The target is a transcription regulator from Haloarculaceae, possibly a single domain of it: MSADVNFDDVSIVKSSKYREAVVRELAEGPATPSEIAEAVHEEIAHISRALNEMREDDLVELLVSEDRKKGRIYGLTDGGEKVQSYLSDR

The starting binder is a nanobody, numbered sequentially along its chain: EVQLVESGGGLVQPGGSLRLSCAASGFDFDDYAMSWVRQAPGKGLEWVATISAYNGRTYYVDSVKGRFTISRDNAKKSLYLQMNSLRAEDTAVYYCARNLGLRARALDPDSLGHRGQGTLVTVSS

The predicted pose of the binder on its target:
């Protein structure tokens, strides 16, 4: 489980409060950027940027086509779940 | 035009199994993440499970992990929920929905948009 975690990914997440918040919220289940922003009380622009950065690092994934403008629901990848597990143990 | 029709509910004893189905029409089913949500008597909606539109990845609320399996058949435009090891707390009306996750907890069934009437699962001795 957490022994399989990529520590570069851990560093990427820990270097931003927004990426940490995304990981924590998506651990509870899939969500859109606006749902995450509301739940963690942050601006949607910061959450969207964090999601895009984490998607580039394969920590989150879109559950729908990238072409969609509405209903862009995200979930944690296996890599993202390992990061979340590592961080929640601390 | 968009229709989602749930079926397969019923009365079952604790430890039993049921398989729910959701027939979809009127939209490009393959392009949507699909979800099961449920409403227990006197409670709000609870998100249960989601399956991705394209890579088959699945997500579950913790209380059903290891017991429930969500699946889809894009050729038949159908969504399924295999429910094993049922418990009394699984008693609820089950609905399928498009692109819905944690937001379900803030909604009531009338706010799901394009949904059917649901299918009742009763787990009782």
């Amino acid at each position: 489980m957490s022994a399989d975690v990529n520590f570069d990914d851990v560093s990427i997440v820990k270097s931003s409060k927004y990426r940490e918040a995304v990981v924590r919220e998506l651990a509870e289940g899939p969500a859109t950027p606006s749902e995450i922003a509301e739940a963690v009380h942050e601006e949607i622009a910061h959450i969207s940027r964090a999601l895009n950065e984490m998607r580039e690092d394969d920590l989150v994934e879109l559950l729908v086509s990238e072409d969609r403008k509405k209903g862009r629901i995200y979930g944690l990848t296996d890599g993202g779940e390992k990061v979340q597990s590592y961080l929640s143990d601390r | 035009e968009v229709q989602l029709v749930e079926s397969g509910g019923g009365l079952v004893q604790p430890g039993g199994s049921l398989r729910l189905s959701c027939a979809a029409s009127g939209f490009d089913f393959d392009d949507y993440a699909m979800s099961w949500v449920r409403q227990a008597p006197g409670k709000g909606l609870e998100w249960v499970a989601t399956i991705s539109a394209y890579n088959g990845r699945t997500y579950y609320v913790d209380s059903v992990k290891g017991r429930f399996t969500i699946s889809r058949d894009n050729a038949k435009k159908s969504l399924y929920l295999q429910m094993n090891s049922l418990r009394a707390e699984d008693t609820a009306v089950y609905y399928c929905a498009r692109n819905l996750g944690l937001r379900a907890r803030a909604l009531d069934p009338d706010s799901l948009g394009h949904r059917g009437q649901g299918t009742l699962v009763t787990v009782s001795s």

The site combines an acidic helical surface, including target E25, E35 and D78, with a loop at G29 and P30 and an exposed stretch from E61 to R68. The binder's CDR2 lies along that stretch, pairing its backbone with target L63, while CDR1 reaches target L63 and R68. CDR3 meets the P30 loop and offers arginines to the helical glutamates. Nothing here is measured: the structures are predicted, and every statement about binding is inferred from them.

Each mutant is made from the best design so far, called the template, and compared with it.

## Mutant 1

R57F/L100G is predicted to destabilize the complex greatly. In the template, binder R57 forms salt bridges with target E61, D78 and E81 and a hydrogen bond to the L76 backbone, none of which a phenyl ring can supply. Binder L100 only grazes target I73. The lost charge is a likely cause, but the mutant has no reliable pose in which to check this.

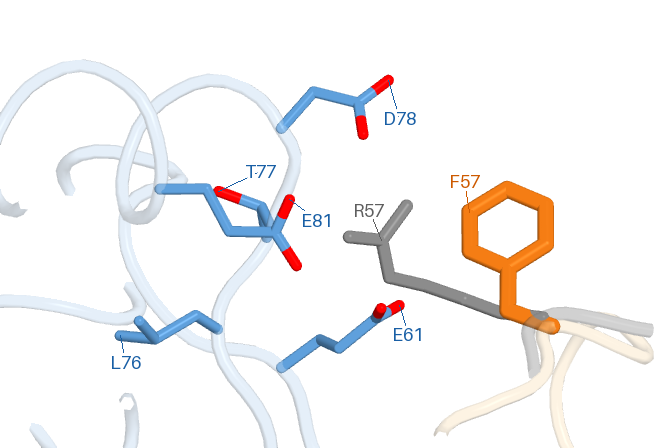
R57F on the template's pose, with the old side chain gray, the new one orange, and target residues including E61, D78 and E81 blue. The close-ups each come from a single predicted structure, whose polar contacts are dashed; the text goes by what most predictions agree on, which may be fewer bonds.

## Mutant 2

S52M/R57Y is predicted to impair binding severely, and no dependable complex emerges. Binder S52 normally sits against target L63 and hydrogen-bonds to its backbone, where methionine may be too long. Tyrosine at 57 keeps a hydrogen-bond donor but lacks the charge that complements the acidic patch.

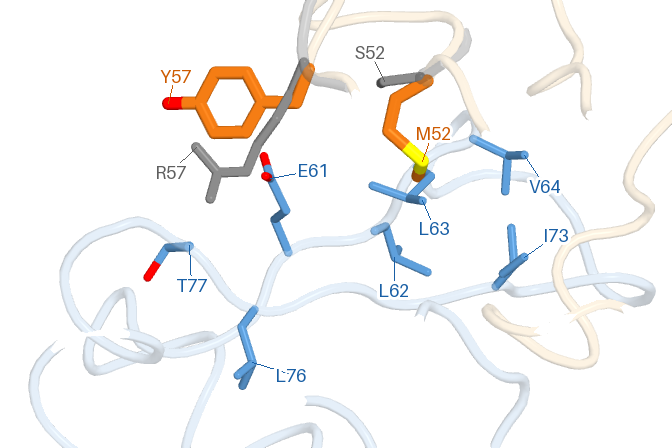
S52M/R57Y laid onto the template's pose near target E61, L63 and L76.

## Mutant 3

A53Y/L102F is predicted to stabilize the complex greatly and becomes the template. Binder Y53 keeps alanine's backbone hydrogen bond with target L63 and adds packing against L63, V64 and S65. Nearby, binder D31 gains packing and a backbone hydrogen bond with target S65, and binder R57 settles against target E61.

Binder F102 repeats leucine's contacts, resting on target E28 and G29 and pairing its backbone with P30. The new contacts suggest a benefit from Y53, although the two mutations are not tested separately.

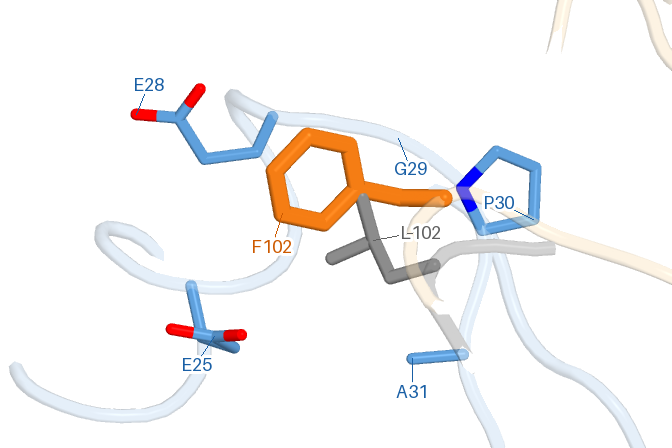
L102F beside target E28, G29 and P30.

## Mutant 4

With Y53A/L107F, predicted binding is sharply impaired and the binder's placement becomes uncertain. Alanine removes the ring that covers target L63 to S65, while binder L107 has no steady contact to lose. Because the starting design docks with A53, the missing ring seems an incomplete explanation.

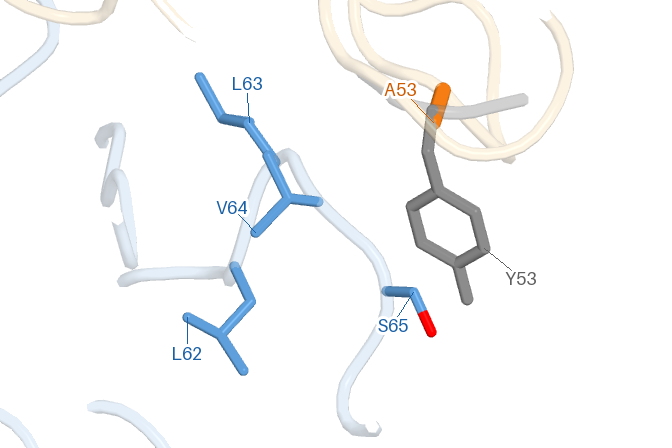
Y53A beside target L63, V64 and S65.

## Mutant 5

Y59T/G101A is predicted to destabilize the complex strongly, leaving no clear pose. Binder Y59 lies against target P30, L63, G75 and L76 and hydrogen-bonds to the L76 backbone. Threonine is probably too short to span these residues. Alanine may also restrict CDR3, where binder G101 skims target P30 and I73.

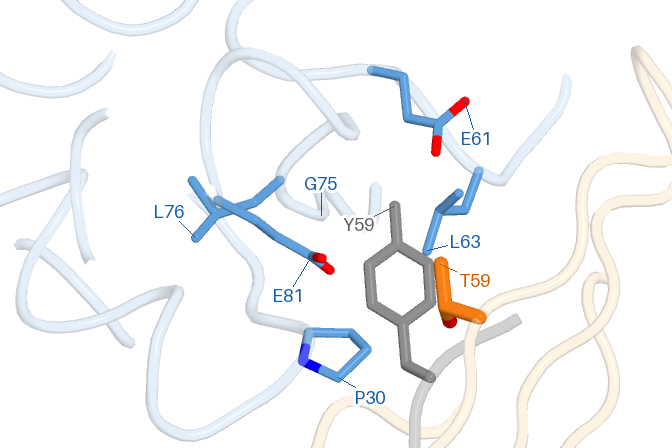
Y59T among target P30, L63, G75 and L76.

## Mutant 6

Y59I/S111E is predicted to impair binding greatly. Isoleucine still touches target L63 and G75 but loses P30 and L76, including the hydrogen bond, and binder Y53 loses its packing against target L63. Binder position 111 makes no lasting contact before or after. Hydrophobicity alone thus appears insufficient at 59, though the added negative charge may also count.

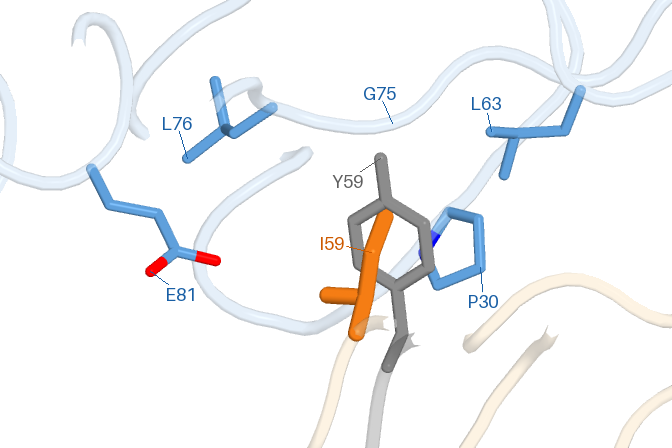
Y59I with target P30, L63, G75 and L76.

## Mutant 7

Y53G/F102L brings a large predicted destabilization. Both binder positions keep their backbone hydrogen bonds, but glycine gives up the packing along target L63 to S65, and leucine here misses target G29. The contacts that binder D31 and R57 gain in mutant 3 also disappear. Backbone pairing seems to need support from the surrounding side chains.

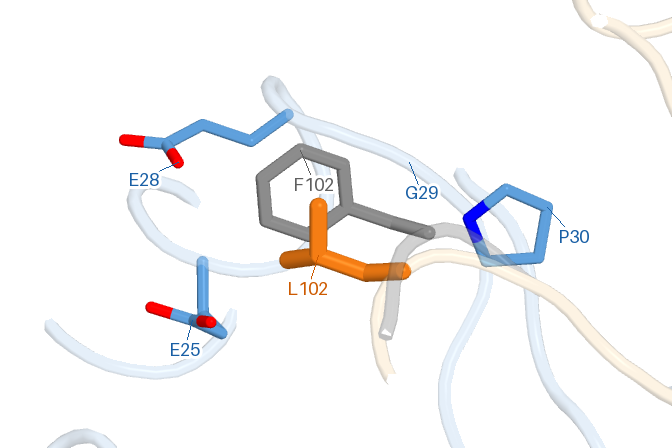
F102L beside target E28, G29 and P30.

## Mutant 8

Y53Q/S111E is predicted to impair binding severely. Binder Q53 holds no steady contact, losing even the backbone bond with target L63, and binder E111 stays unengaged. Binder F102 picks up target A31, apparently too little to compensate. A flexible amide is plausibly a poor substitute for a broad ring.

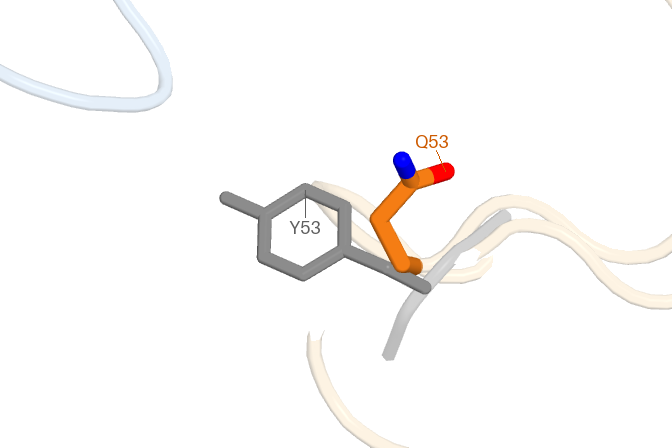
Y53Q, with the template laid onto the mutant's pose.

## Mutant 9

For S52V/G101Y, the prediction is a greatly destabilized complex with no trustworthy arrangement. Both mutations enlarge small binder residues close to the target, S52 against L63 and G101 near P30 and I73. Crowding at either place could explain the result, as could the loss of glycine's backbone freedom.

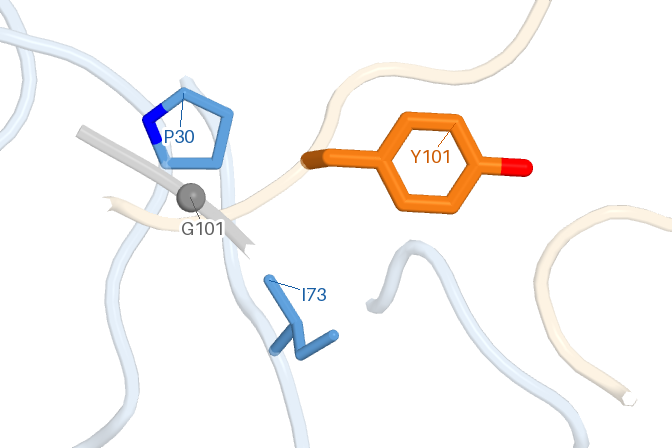
G101Y near target P30 and I73.

## Mutant 10

Y32W/A33K is predicted to impair binding greatly, and the pose is unresolved. Binder Y32 leans on target R68 and hydrogen-bonds to it, whereas tryptophan is larger and lacks the hydroxyl. Binder A33 touches target L63, a nonpolar neighbor unlikely to suit a long, charged lysine.

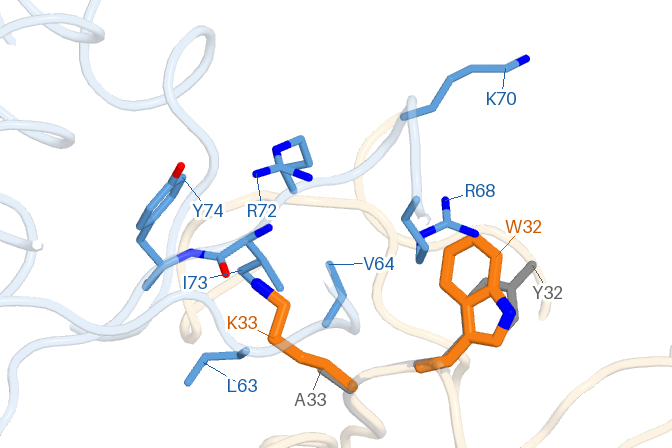
Y32W/A33K on the template's pose near target L63, V64 and R68.

## Mutant 11

Y53F/N99F is predicted to destabilize the complex severely, with no credible docking. The first mutation removes only a hydroxyl. The second replaces binder N99, which hydrogen-bonds to the backbone of target G71, with a bulky nonpolar residue. This more drastic change prevents any conclusion that the Y53 hydroxyl is essential.

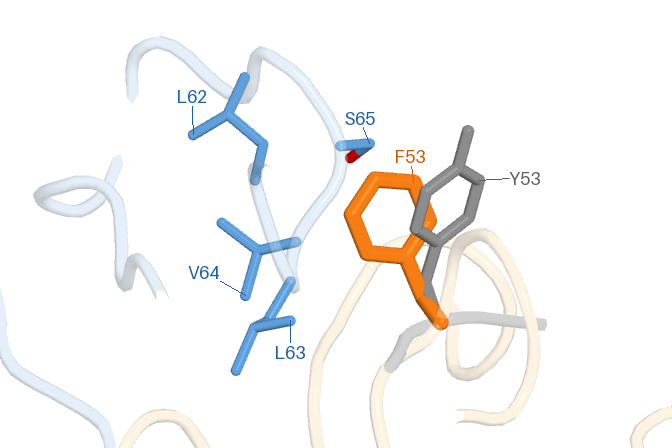
Y53F alongside target L63, V64 and S65.

## Mutant 12

Y53E/S111D greatly impairs predicted binding. Binder E53 keeps the backbone bond with target L63, touches V64 and S65, and adds a hydrogen bond to the S65 backbone. Binder R105 also gains a salt bridge with target E38. However, position 53 no longer packs against L63, and binder D31 loses its hold on S65. Binder D111 makes no steady contact. The lost contacts, or the extra negative charge near an acidic target, may outweigh the new polar bonds.

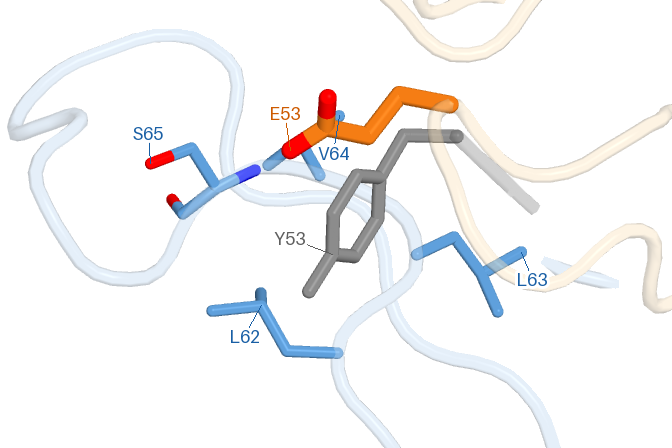
Y53E alongside target L63, V64 and S65.

## Mutant 13

L100W/F102P is predicted to destabilize the complex greatly, and the binder cannot be placed reliably. Proline has no amide hydrogen, so binder position 102 can no longer donate a backbone hydrogen bond to target P30. Tryptophan also adds bulk where binder L100 only brushes target I73. Either could displace CDR3.

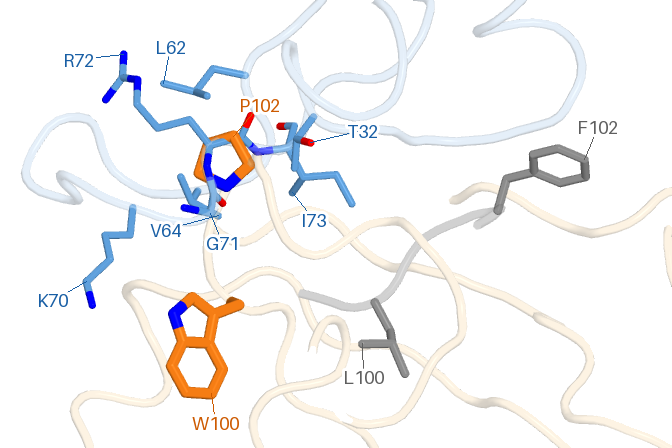
L100W/F102P on the template's pose near target T32, G71 and I73.

## Mutant 14

A33M/Y59I is predicted to impair binding severely. Mutant 6 also carries Y59I and retains a defined pose, whereas this one does not. The difference hints that methionine at binder position 33 crowds target L63, compounding the shorter reach at 59.

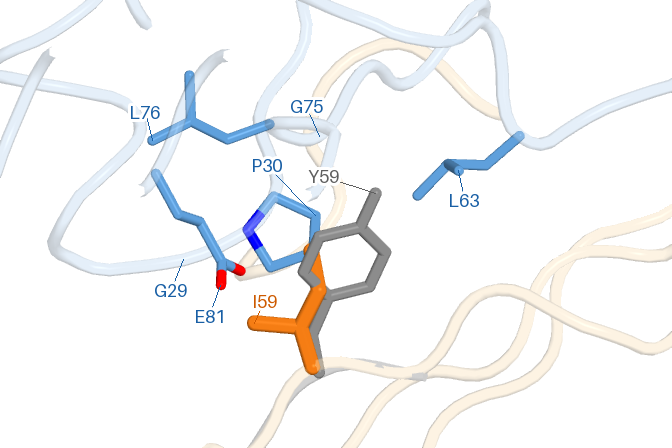
Y59I on the template's pose among target P30, L63, G75 and L76.

## Mutant 15

With Y53N/F102I, the complex is predicted to be far less stable. Binder I102 preserves phenylalanine's contacts with target E28, G29 and P30. Binder N53 retains the backbone bond with target L63 but packs only against V64. Reduced coverage at 53 is the visible loss, although similar contacts at 102 need not be equally favorable.

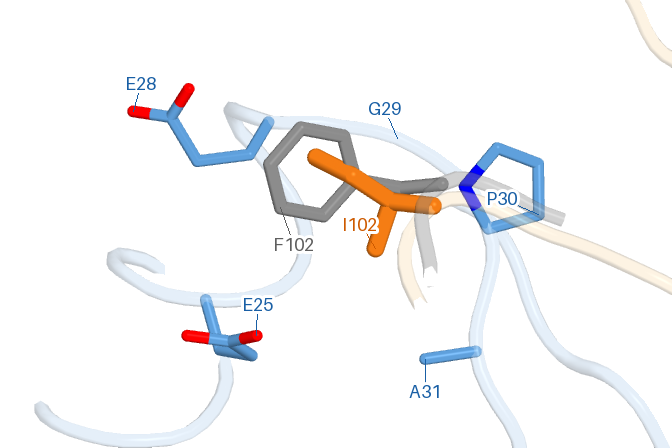
F102I beside target E28, G29 and P30.

## Mutant 16

S52L/L100V is predicted to impair binding greatly and yields no settled pose. Valine shortens a binder residue with only marginal contact to target I73. Leucine at 52, like methionine and valine before it, adds bulk next to target L63, again suggesting that space there is tight.

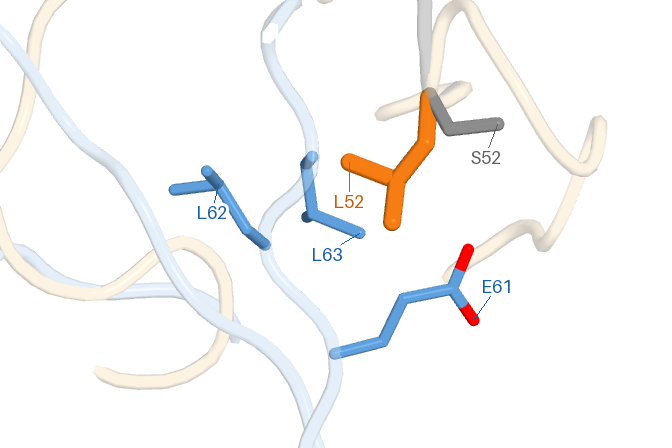
S52L on the template's pose beside target E61, L62 and L63.

## Mutant 17

S52D/L112F is predicted to destabilize the complex strongly, leaving its geometry uncertain. Aspartate is larger than serine and would bring a negative charge against target L63, near E61. That seems unfavorable, though an effect from binder position 112, which lightly touches target E35 in the template, cannot be excluded.

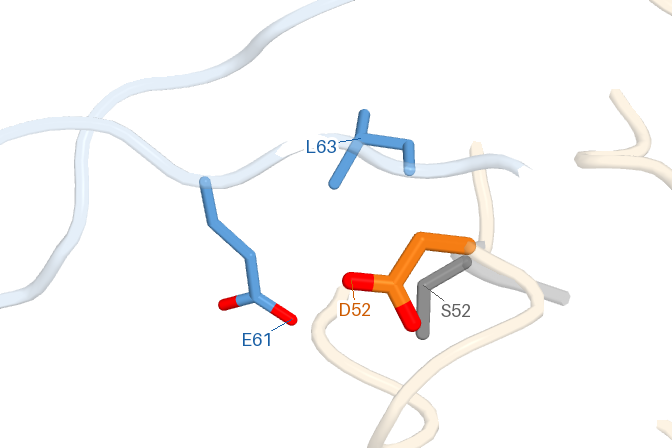
S52D on the template's pose beside target E61 and L63.

## Mutant 18

Y54H/L100A is predicted to improve binding and becomes the template. Binder position 54 has no steady contact before or after, and A100, like leucine, only grazes target I73. Elsewhere, binder D31 gains packing against target R68. Contacts at the mutated positions do not explain the improvement, which may come indirectly from loop shape.

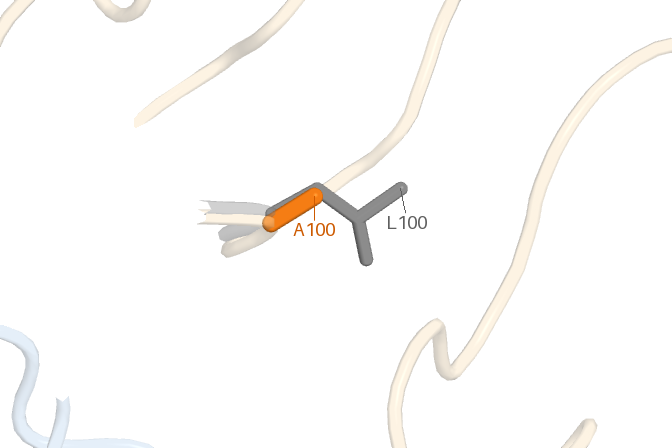
L100A in the binder.

## What the predictions favor

The best design carries A53Y/Y54H/L100A/L102F and is predicted to bind far better than the starting nanobody: EVQLVESGGGLVQPGGSLRLSCAASGFDFDDYAMSWVRQAPGKGLEWVATISYHNGRTYYVDSVKGRFTISRDNAKKSLYLQMNSLRAEDTAVYYCARNAGFRARALDPDSLGHRGQGTLVTVSS

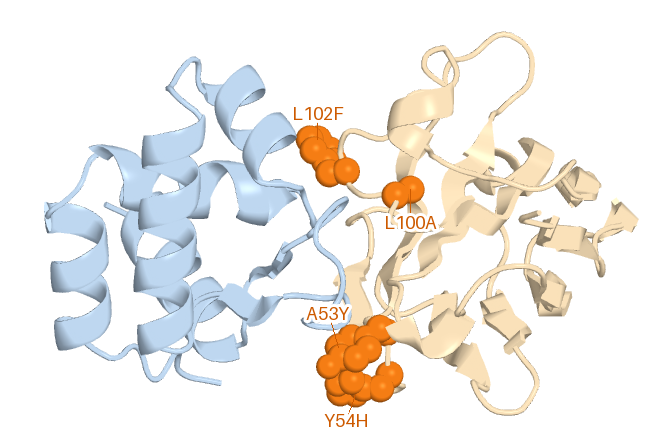
The final complex, with the target pale blue, the binder pale orange and the side chains that differ from the start as orange spheres.

The predictions favor a binder that pairs its backbone with the target's and surrounds those bonds with packing. Binder Y53 pairs with target L63, binder D31 with target S65, and binder F102 with target P30. Tyrosine at 53 and phenylalanine at 102 are favored as a pair. Binder position 59 also suits tyrosine, which is long enough to cover target P30, L63 and G75 while hydrogen-bonding to the L76 backbone.

Around these, binder R57 supplies positive charge to target E61 and D78, as binder R103 does to target E25. Binder D31 and Y32 hold target R68, polar binder N99 bonds to target G71, and framework W47 covers target G29 and P30. Small binder residues appear best at 33 and 52, next to target L63, while 54 and 100 accept histidine and alanine together.

The changes to avoid in the binder are added bulk or charge at 33 and 52, loss of the positive charge at 57, loss of the rings at 53 and 59, enlargement of G101, and proline at 102. Because every mutant carries two mutations, each of these preferences remains an inference from paired changes.